# Nanobody interface with a Sphingomonadales AlpA family regulator

The target is an AlpA family transcriptional regulator from Sphingomonadales, or possibly one domain of it. The nanobody (VHH) site spans a loop with two acidic residues, the helices nearby and part of the N-terminal tail.

Target sequence: MSTASTPAPGRLLKMKDVERETSLHRATIYRRIAADEFPRPRPIGGGRVAWLESDIEAWKADVLANAN

Starting nanobody: EVQLVESGGGLVQPGGSLRLSCAASGRPLYLSSMAWYRQAPGKGRELVAGISMSGKTEYADSVKGRFTISRDNAKNTLYLQMNSLRPEDTAVYYCVAARLGVGTRKLGDESGFDYWGQGTLVTVSS

All structures here are predicted, and the binding outcomes are computed from them rather than measured. Numbering is sequential along each chain, not by an antibody scheme. Each design applies script-chosen replacements to the parent, the best binder so far.

At the start, CDR1 lies against target Thr6, Pro7, Pro39, Arg42, Asp55 and Asp62, and CDR2 meets target Asp36. CDR3 reaches from target Ala35 to the C-terminal helix, which carries Trp59, Asp62 and Asn66.

## The leucines of CDR3 and CDR1

In design 1, Leu100Phe with Gly101Asn appears to impair predicted binding severely. In the parent, Leu100 rests against target Ala58, Trp59 and Asp62 and makes a backbone hydrogen bond to Asp62, while Gly101 grazes target Glu37 and Asp62. The variant cannot be placed reliably on the target. Both replacements add bulk and may crowd CDR3, but their effects cannot be separated.

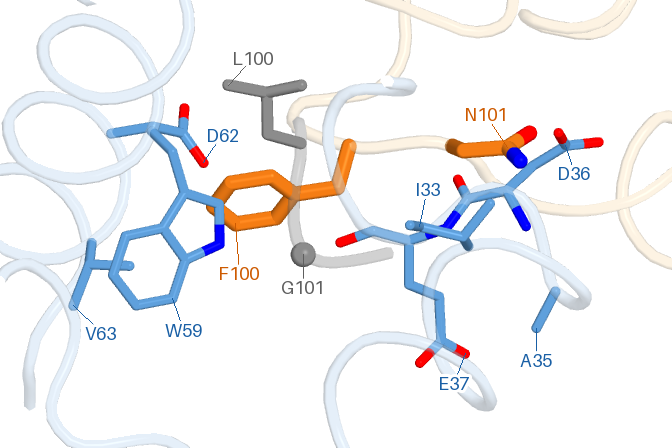
Leu100Phe and Gly101Asn laid onto the parent's pose near target Glu37, Trp59 and Asp62, with old side chains gray, new ones orange and target residues blue. These views use one predicted model apiece and draw its polar contacts as dashes; a bond that most other predictions lack is treated as absent in the text.

What Ser54Gly and Leu100Pro do in design 2 is sharply reduce modelled binding. Ser54 in CDR2 only brushes target Asp36 and Arg40, whereas Leu100 sits firmly on the C-terminal helix. No dependable pose emerges. Proline is the likelier cause, since it shortens the hydrophobic reach and has no backbone NH to donate a hydrogen bond.

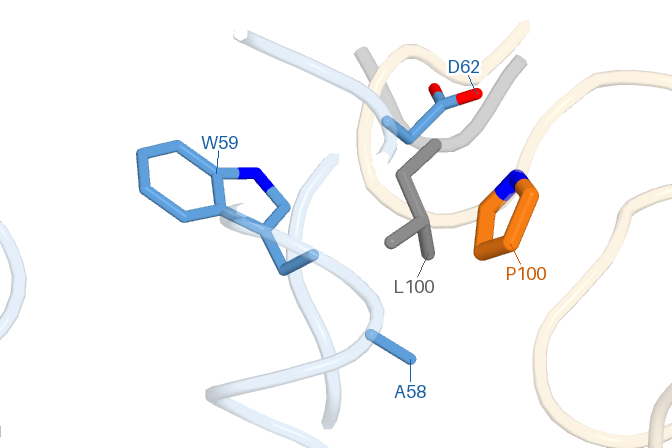
Leu100Pro beside target Ala58, Trp59 and Asp62.

In terms of predicted binding, Leu31Val with Arg99Glu makes design 3 far inferior to the parent. There, Leu31 in CDR1 leans on target Pro39 and Asp55, and Arg99 in CDR3 on target Asn66. The new contacts are unknown because the docking is uncertain. Valine may be too short, and glutamate may be repelled by the acidic face of the helix.

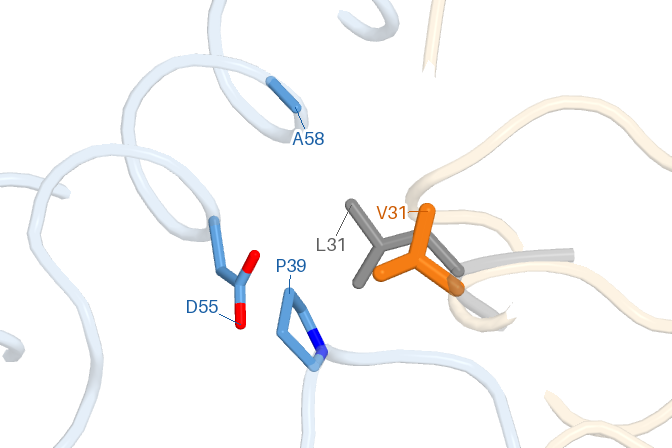
Leu31Val laid onto the parent's pose, with target Pro39, Asp55 and Ala58.

When it comes to Leu31Phe with Gly103Asn, design 4, computed binding gets much worse. The parent's Leu31 fits against target Pro39 and Asp55, and its Gly103 skims target Ala35, Asp36 and Glu37. The variant finds no convincing position. The aromatic ring may be too large, or CDR3 may have no room for a side chain at 103.

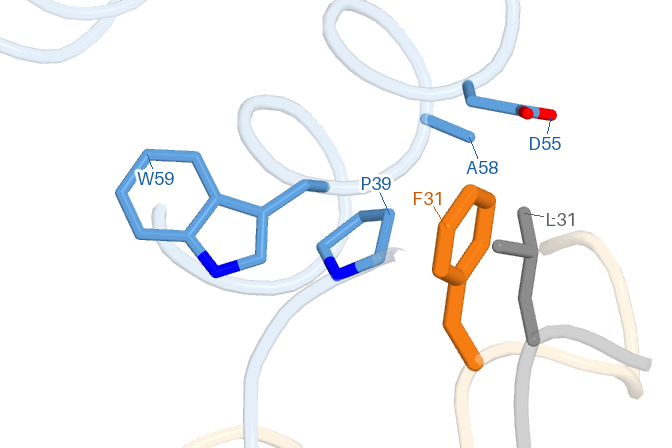
Leu31Phe with target Pro39, Asp55, Ala58 and Trp59.

## Around the target's acidic loop

Design 5, the Gly103Leu and Thr104Val variant, is predicted to be a worse binder than the parent. Gly103 has only glancing contacts, but Thr104 lies against target Ala35 and Asp36 and hydrogen-bonds to the Ala35 backbone through both its backbone and its side chain. Valine lacks that hydroxyl, and leucine adds bulk beside the loop. Either could matter, and there is no trustworthy pose to tell which.

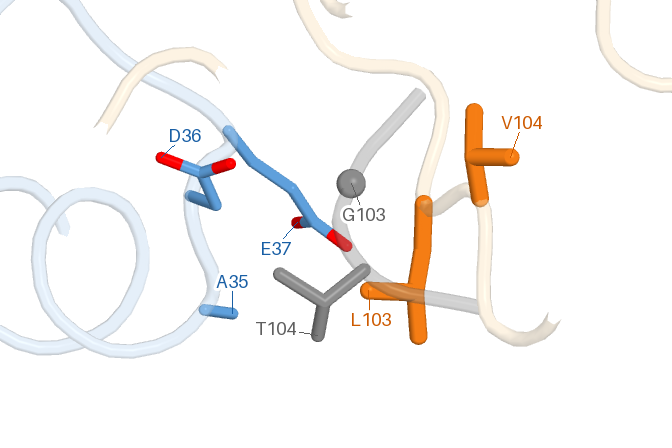
Gly103Leu and Thr104Val next to target Ala35, Asp36 and Glu37.

When Ser54Gly and Val102Arg are introduced in design 6, predicted binding is improved, and both carry forward. Binder position 54 stays in faint contact with target Asp36 and Arg40. Val102 brushes target Asp36 and Glu37, Arg102 only Glu37, and binder Thr104 no longer rests on Asp36. These contacts do not explain the gain, though a positive charge near the acidic loop might.

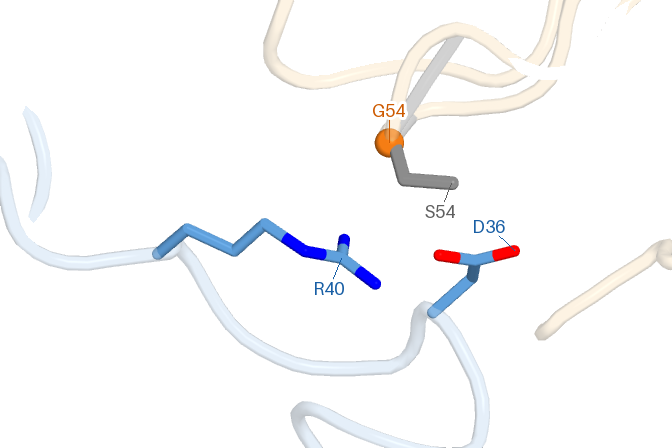
Ser54Gly near target Asp36 and Arg40.

In design 7, Gly54Glu with Gly101Tyr appears to impair modelled binding greatly. The parent's Gly54 lies just within reach of target Asp36 and Arg40, and its Gly101 of target Glu37 and Asp62. The variant's placement is unresolved. Glutamate could be repelled by Asp36, and a rigid tyrosine ring may not fit at 101.

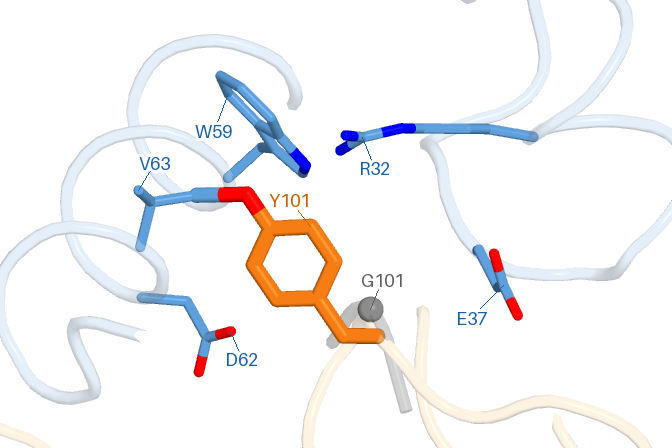
Gly101Tyr among target Arg32, Glu37, Trp59 and Asp62.

What Gly54Ser and Ala98Arg do in design 8 is boost predicted binding, making this the new parent. The restored Ser54 forms a backbone hydrogen bond to target Asp36, which glycine only grazes. Arg98, like the alanine before it, has no lasting target contact.

Elsewhere, binder Arg99 shifts its packing from target Asn66 to Asp62 and Ala65, Leu100 trades target Ala58 for Glu37, and Pro28 loses target Pro7. Arg98 may act through charge or CDR3 shape, but it is not tested alone.

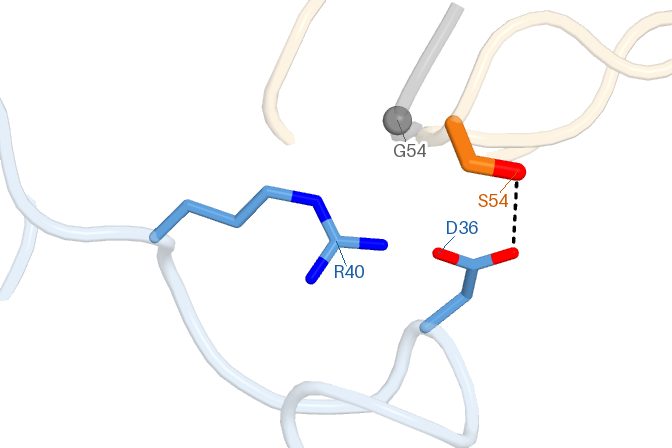
Gly54Ser near target Asp36 and Arg40.

## The edges of the site

In terms of computed binding, Pro28Leu makes design 9 far inferior to the parent. Pro28 in CDR1 sits against Thr6 of the target's tail, and with leucine there the complex has no well-defined arrangement. As the only replacement, it accounts for the loss. The proline ring probably holds CDR1 in a shape that presents its neighbours to the target.

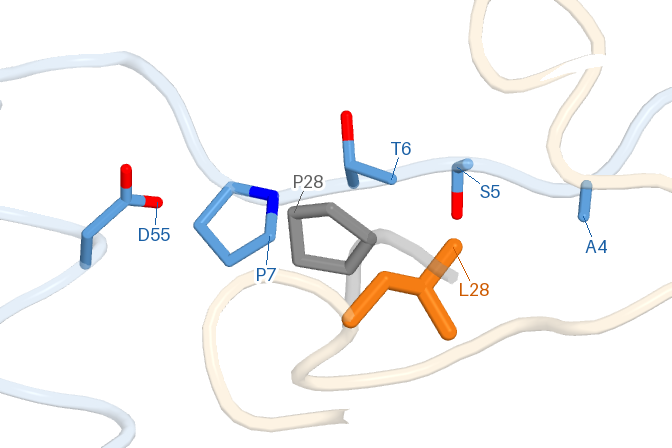
Pro28Leu laid onto the parent's pose near target Ser5, Thr6, Pro7 and Asp55.

When it comes to Thr104Arg, design 10, expected binding stays about where it is, and the parent is kept. By now Thr104 only skims target Ala35 and Glu37. Arginine does likewise and also brushes target Ala34. Extra positive charge near the acidic loop thus seems insufficient in itself.

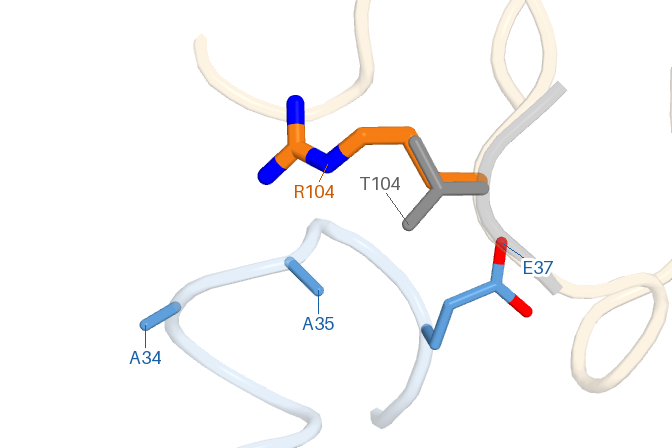
Thr104Arg beside target Ala34, Ala35 and Glu37.

## CDR3 along the C-terminal helix

Design 11, the Gly101Arg variant, is predicted to be a better binder than the parent and takes its place. Gly101 makes a backbone hydrogen bond to target Glu37, whereas Arg101 lies against target Asn66 and hydrogen-bonds to it. Binder Arg102 gives up its backbone bond to Glu37 and its contact with Asn66, settling against target Arg32 despite their like charges. The long, polar reach of Arg101 plausibly outweighs those costs.

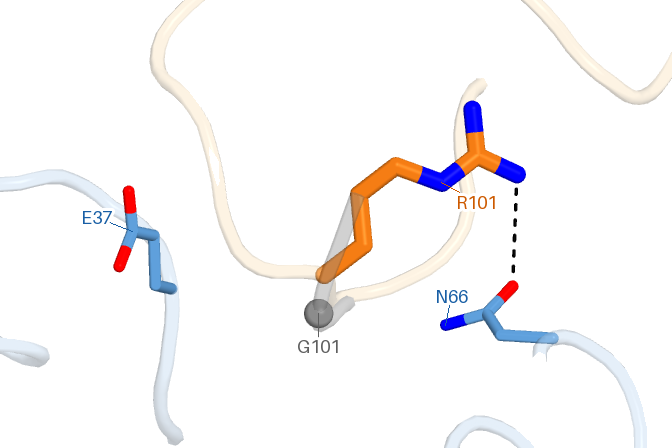
Gly101Arg with target Glu37 and Asn66.

When Leu100Pro and Arg102Val are introduced in design 12, modelled binding is weakened. The parent's Leu100 now nestles among target Glu37, Phe38, Pro39, Trp59 and Asp62, with backbone hydrogen bonds to Asp62 and Asn66. Proline retains only the Glu37 contact and the Asn66 bond. Val102 still meets target Arg32, without the charge repulsion, so the losses at 100 are the likelier explanation.

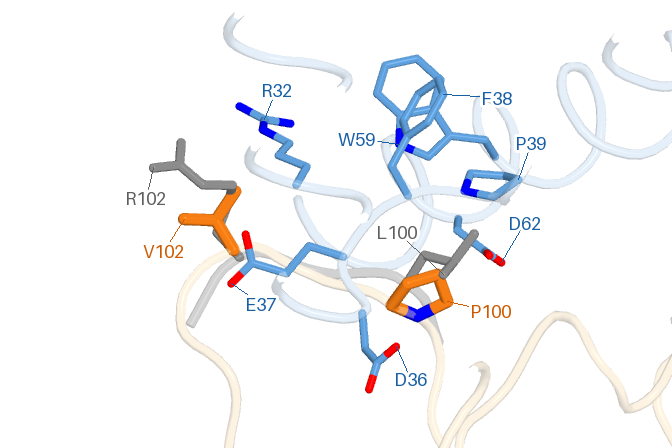
Leu100Pro and Arg102Val among target Arg32, Glu37, Phe38, Pro39, Trp59 and Asp62.

In design 13, Leu100Ile with Gly112Ser appears to have essentially no effect on predicted binding, and neither is kept. Isoleucine loses target Phe38 but preserves leucine's other contacts, including the backbone hydrogen bonds. An aliphatic side chain of the same size seems to serve this largely hydrophobic patch. Binder position 112 makes no persistent contact before or after.

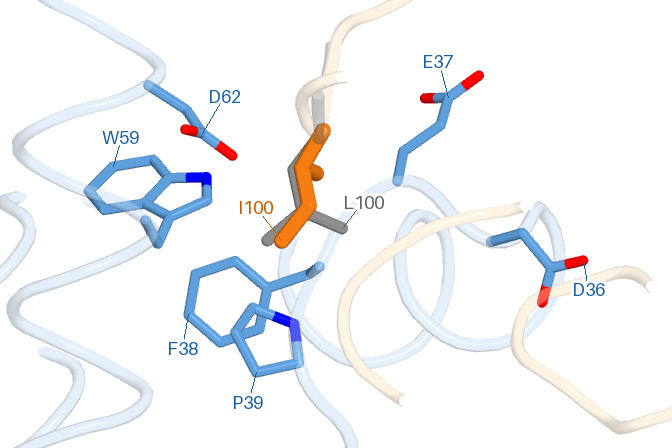
Leu100Ile with target Glu37, Phe38, Pro39, Trp59 and Asp62.

What Arg99Lys and Arg102Thr do in design 14 is reduce computed binding. Arg99 lies along target Asp62 and Ala65 and hydrogen-bonds to Asn66, while lysine keeps only Asp62. Binder Arg101 also loses its Asn66 bond. Thr102 still touches target Arg32 and adds Glu37. Lysine conserves the charge at 99, so arginine's reach and hydrogen bonding may matter, although the charge lost at 102 could contribute.

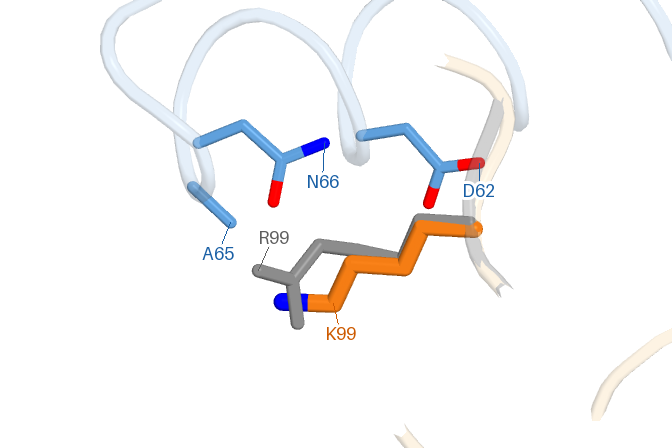
Arg99Lys beside target Asp62, Ala65 and Asn66.

## CDR2 and the middle of CDR3

In terms of predicted binding, Gly55Asp in the binder's CDR2 leaves design 15 on par with the parent, which stays. Neither glycine nor aspartate engages the target consistently, which probably explains why a negative charge is tolerated here.

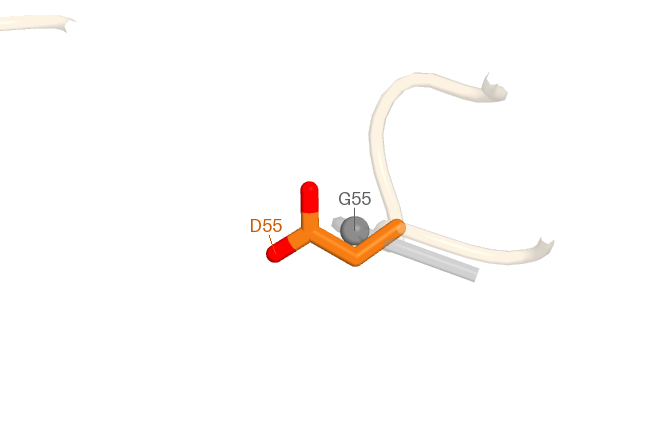
Binder Gly55Asp, with no target residue close enough to draw.

When it comes to Leu100Ile with Thr104Gly, design 16, modelled binding stays roughly level, and the parent is retained. Isoleucine again gives up only target Phe38. Gly104 loses threonine's light touch on target Ala35 but still grazes Glu37, against which binder Arg102 now also rests. The side chain at 104 looks dispensable in this parent.

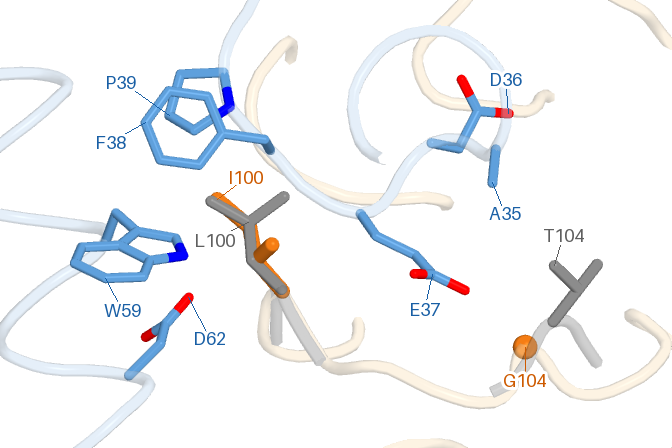
Leu100Ile and Thr104Gly with target Ala35, Glu37, Phe38, Trp59 and Asp62.

Design 17, the Arg101Asn variant, is expected to be a worse binder than the parent. Arginine's side-chain contact with target Asn66 gives way to a backbone hydrogen bond, and asparagine also bonds to target Arg32 and Trp59. Binder Arg102 leaves Arg32. The new hydrogen bonds apparently do not make up for the longer, charged side chain.

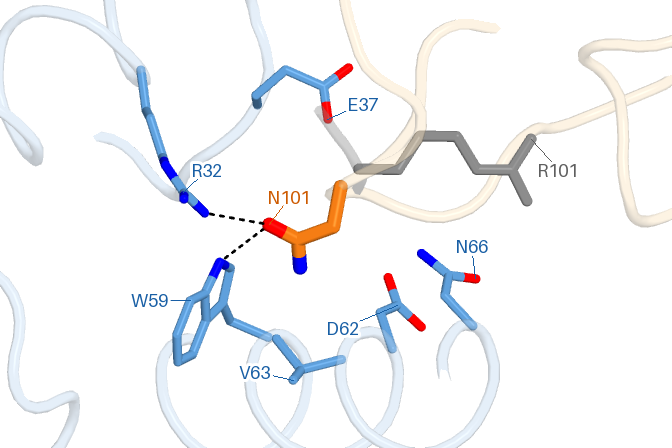
Arg101Asn among target Arg32, Trp59 and Asn66.

## Contacts with target Asp36, Asp62 and Asn66

When Met53Phe and Arg101Tyr are introduced in design 18, predicted binding is greatly weakened. In the parent, Met53 in CDR2 leans on target Asp36 and Arg101 bonds to target Asn66. The variant yields no credible complex. Both replacements exchange a flexible chain for a stiff ring, and one removes a positive charge, so either may be responsible.

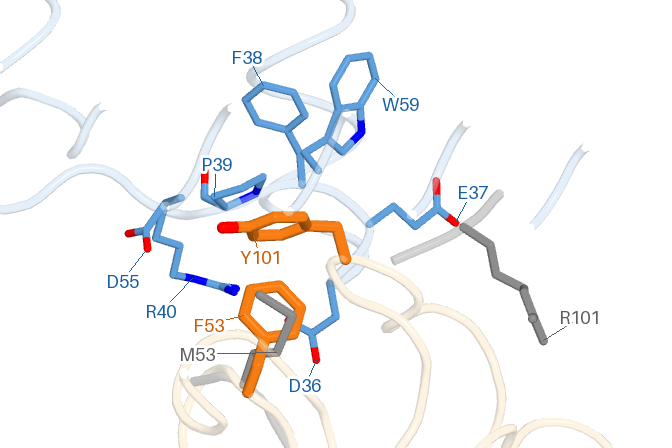
Met53Phe and Arg101Tyr laid onto the parent's pose near target Asp36, Glu37, Arg40 and Trp59.

In design 19, Arg27Tyr with Arg99Lys appears to impair computed binding severely. The parent's Arg27 forms a salt bridge with target Asp62, and its Arg99 engages target Asp62, Ala65 and Asn66. The variant's pose is too uncertain to read. Tyrosine cannot form the salt bridge, and lysine may again fall short of Asn66, but neither effect is isolated.

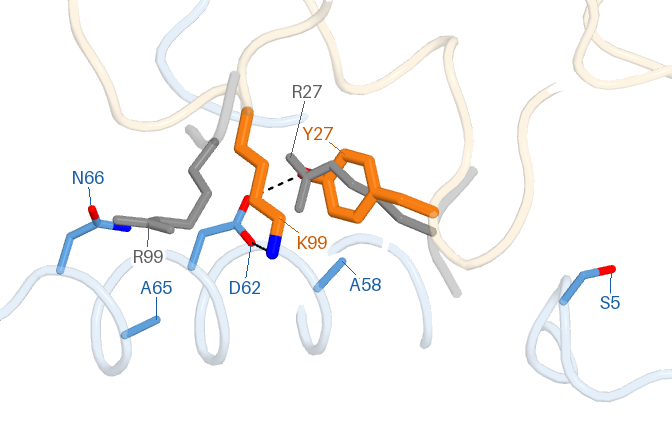
Arg27Tyr and Arg99Lys with target Ser5, Asp62, Ala65 and Asn66.

## The whole interface

The best binder overall is design 11, which differs from the start by Ala98Arg, Gly101Arg and Val102Arg. Its predicted binding is far better than the starting nanobody's, and its interface is modelled with moderate confidence.

Final nanobody: EVQLVESGGGLVQPGGSLRLSCAASGRPLYLSSMAWYRQAPGKGRELVAGISMSGKTEYADSVKGRFTISRDNAKNTLYLQMNSLRPEDTAVYYCVARRLRRGTRKLGDESGFDYWGQGTLVTVSS

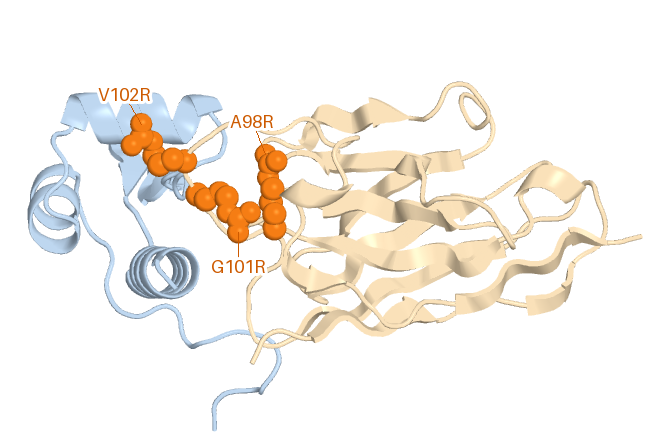
The final complex, with the target pale blue, the binder pale orange and side chains that differ from the start as orange spheres.

The predictions favor leucine or isoleucine at binder position 100, seated against target Pro39 and Trp59 with its backbone bonded to Asp62 and Asn66. Beside it they favor arginine at 101, and probably at 99, to reach target Asn66. Arginines at 98 and 102 accompany gains, though neither is tested alone.

In CDR1, the predictions support proline at 28 and, on the evidence of paired replacements, arginine at 27 for target Asp62 and leucine at 31 for target Pro39. Binder Tyr30, never varied, hydrogen-bonds to target Arg42 and Asp55. Binder Met53 and Gly103 meet the acidic loop and seem best left alone, while positions 55, 104 and 112 tolerate the changes tried in later parents.

The predictions argue against leucine at 28 and against shortening Arg101 to asparagine. Less conclusively, because they come in pairs, the changes to avoid also include proline at 100, acidic residues at 54 or 99, and aromatic rings at 27, 31, 53, 100 or 101.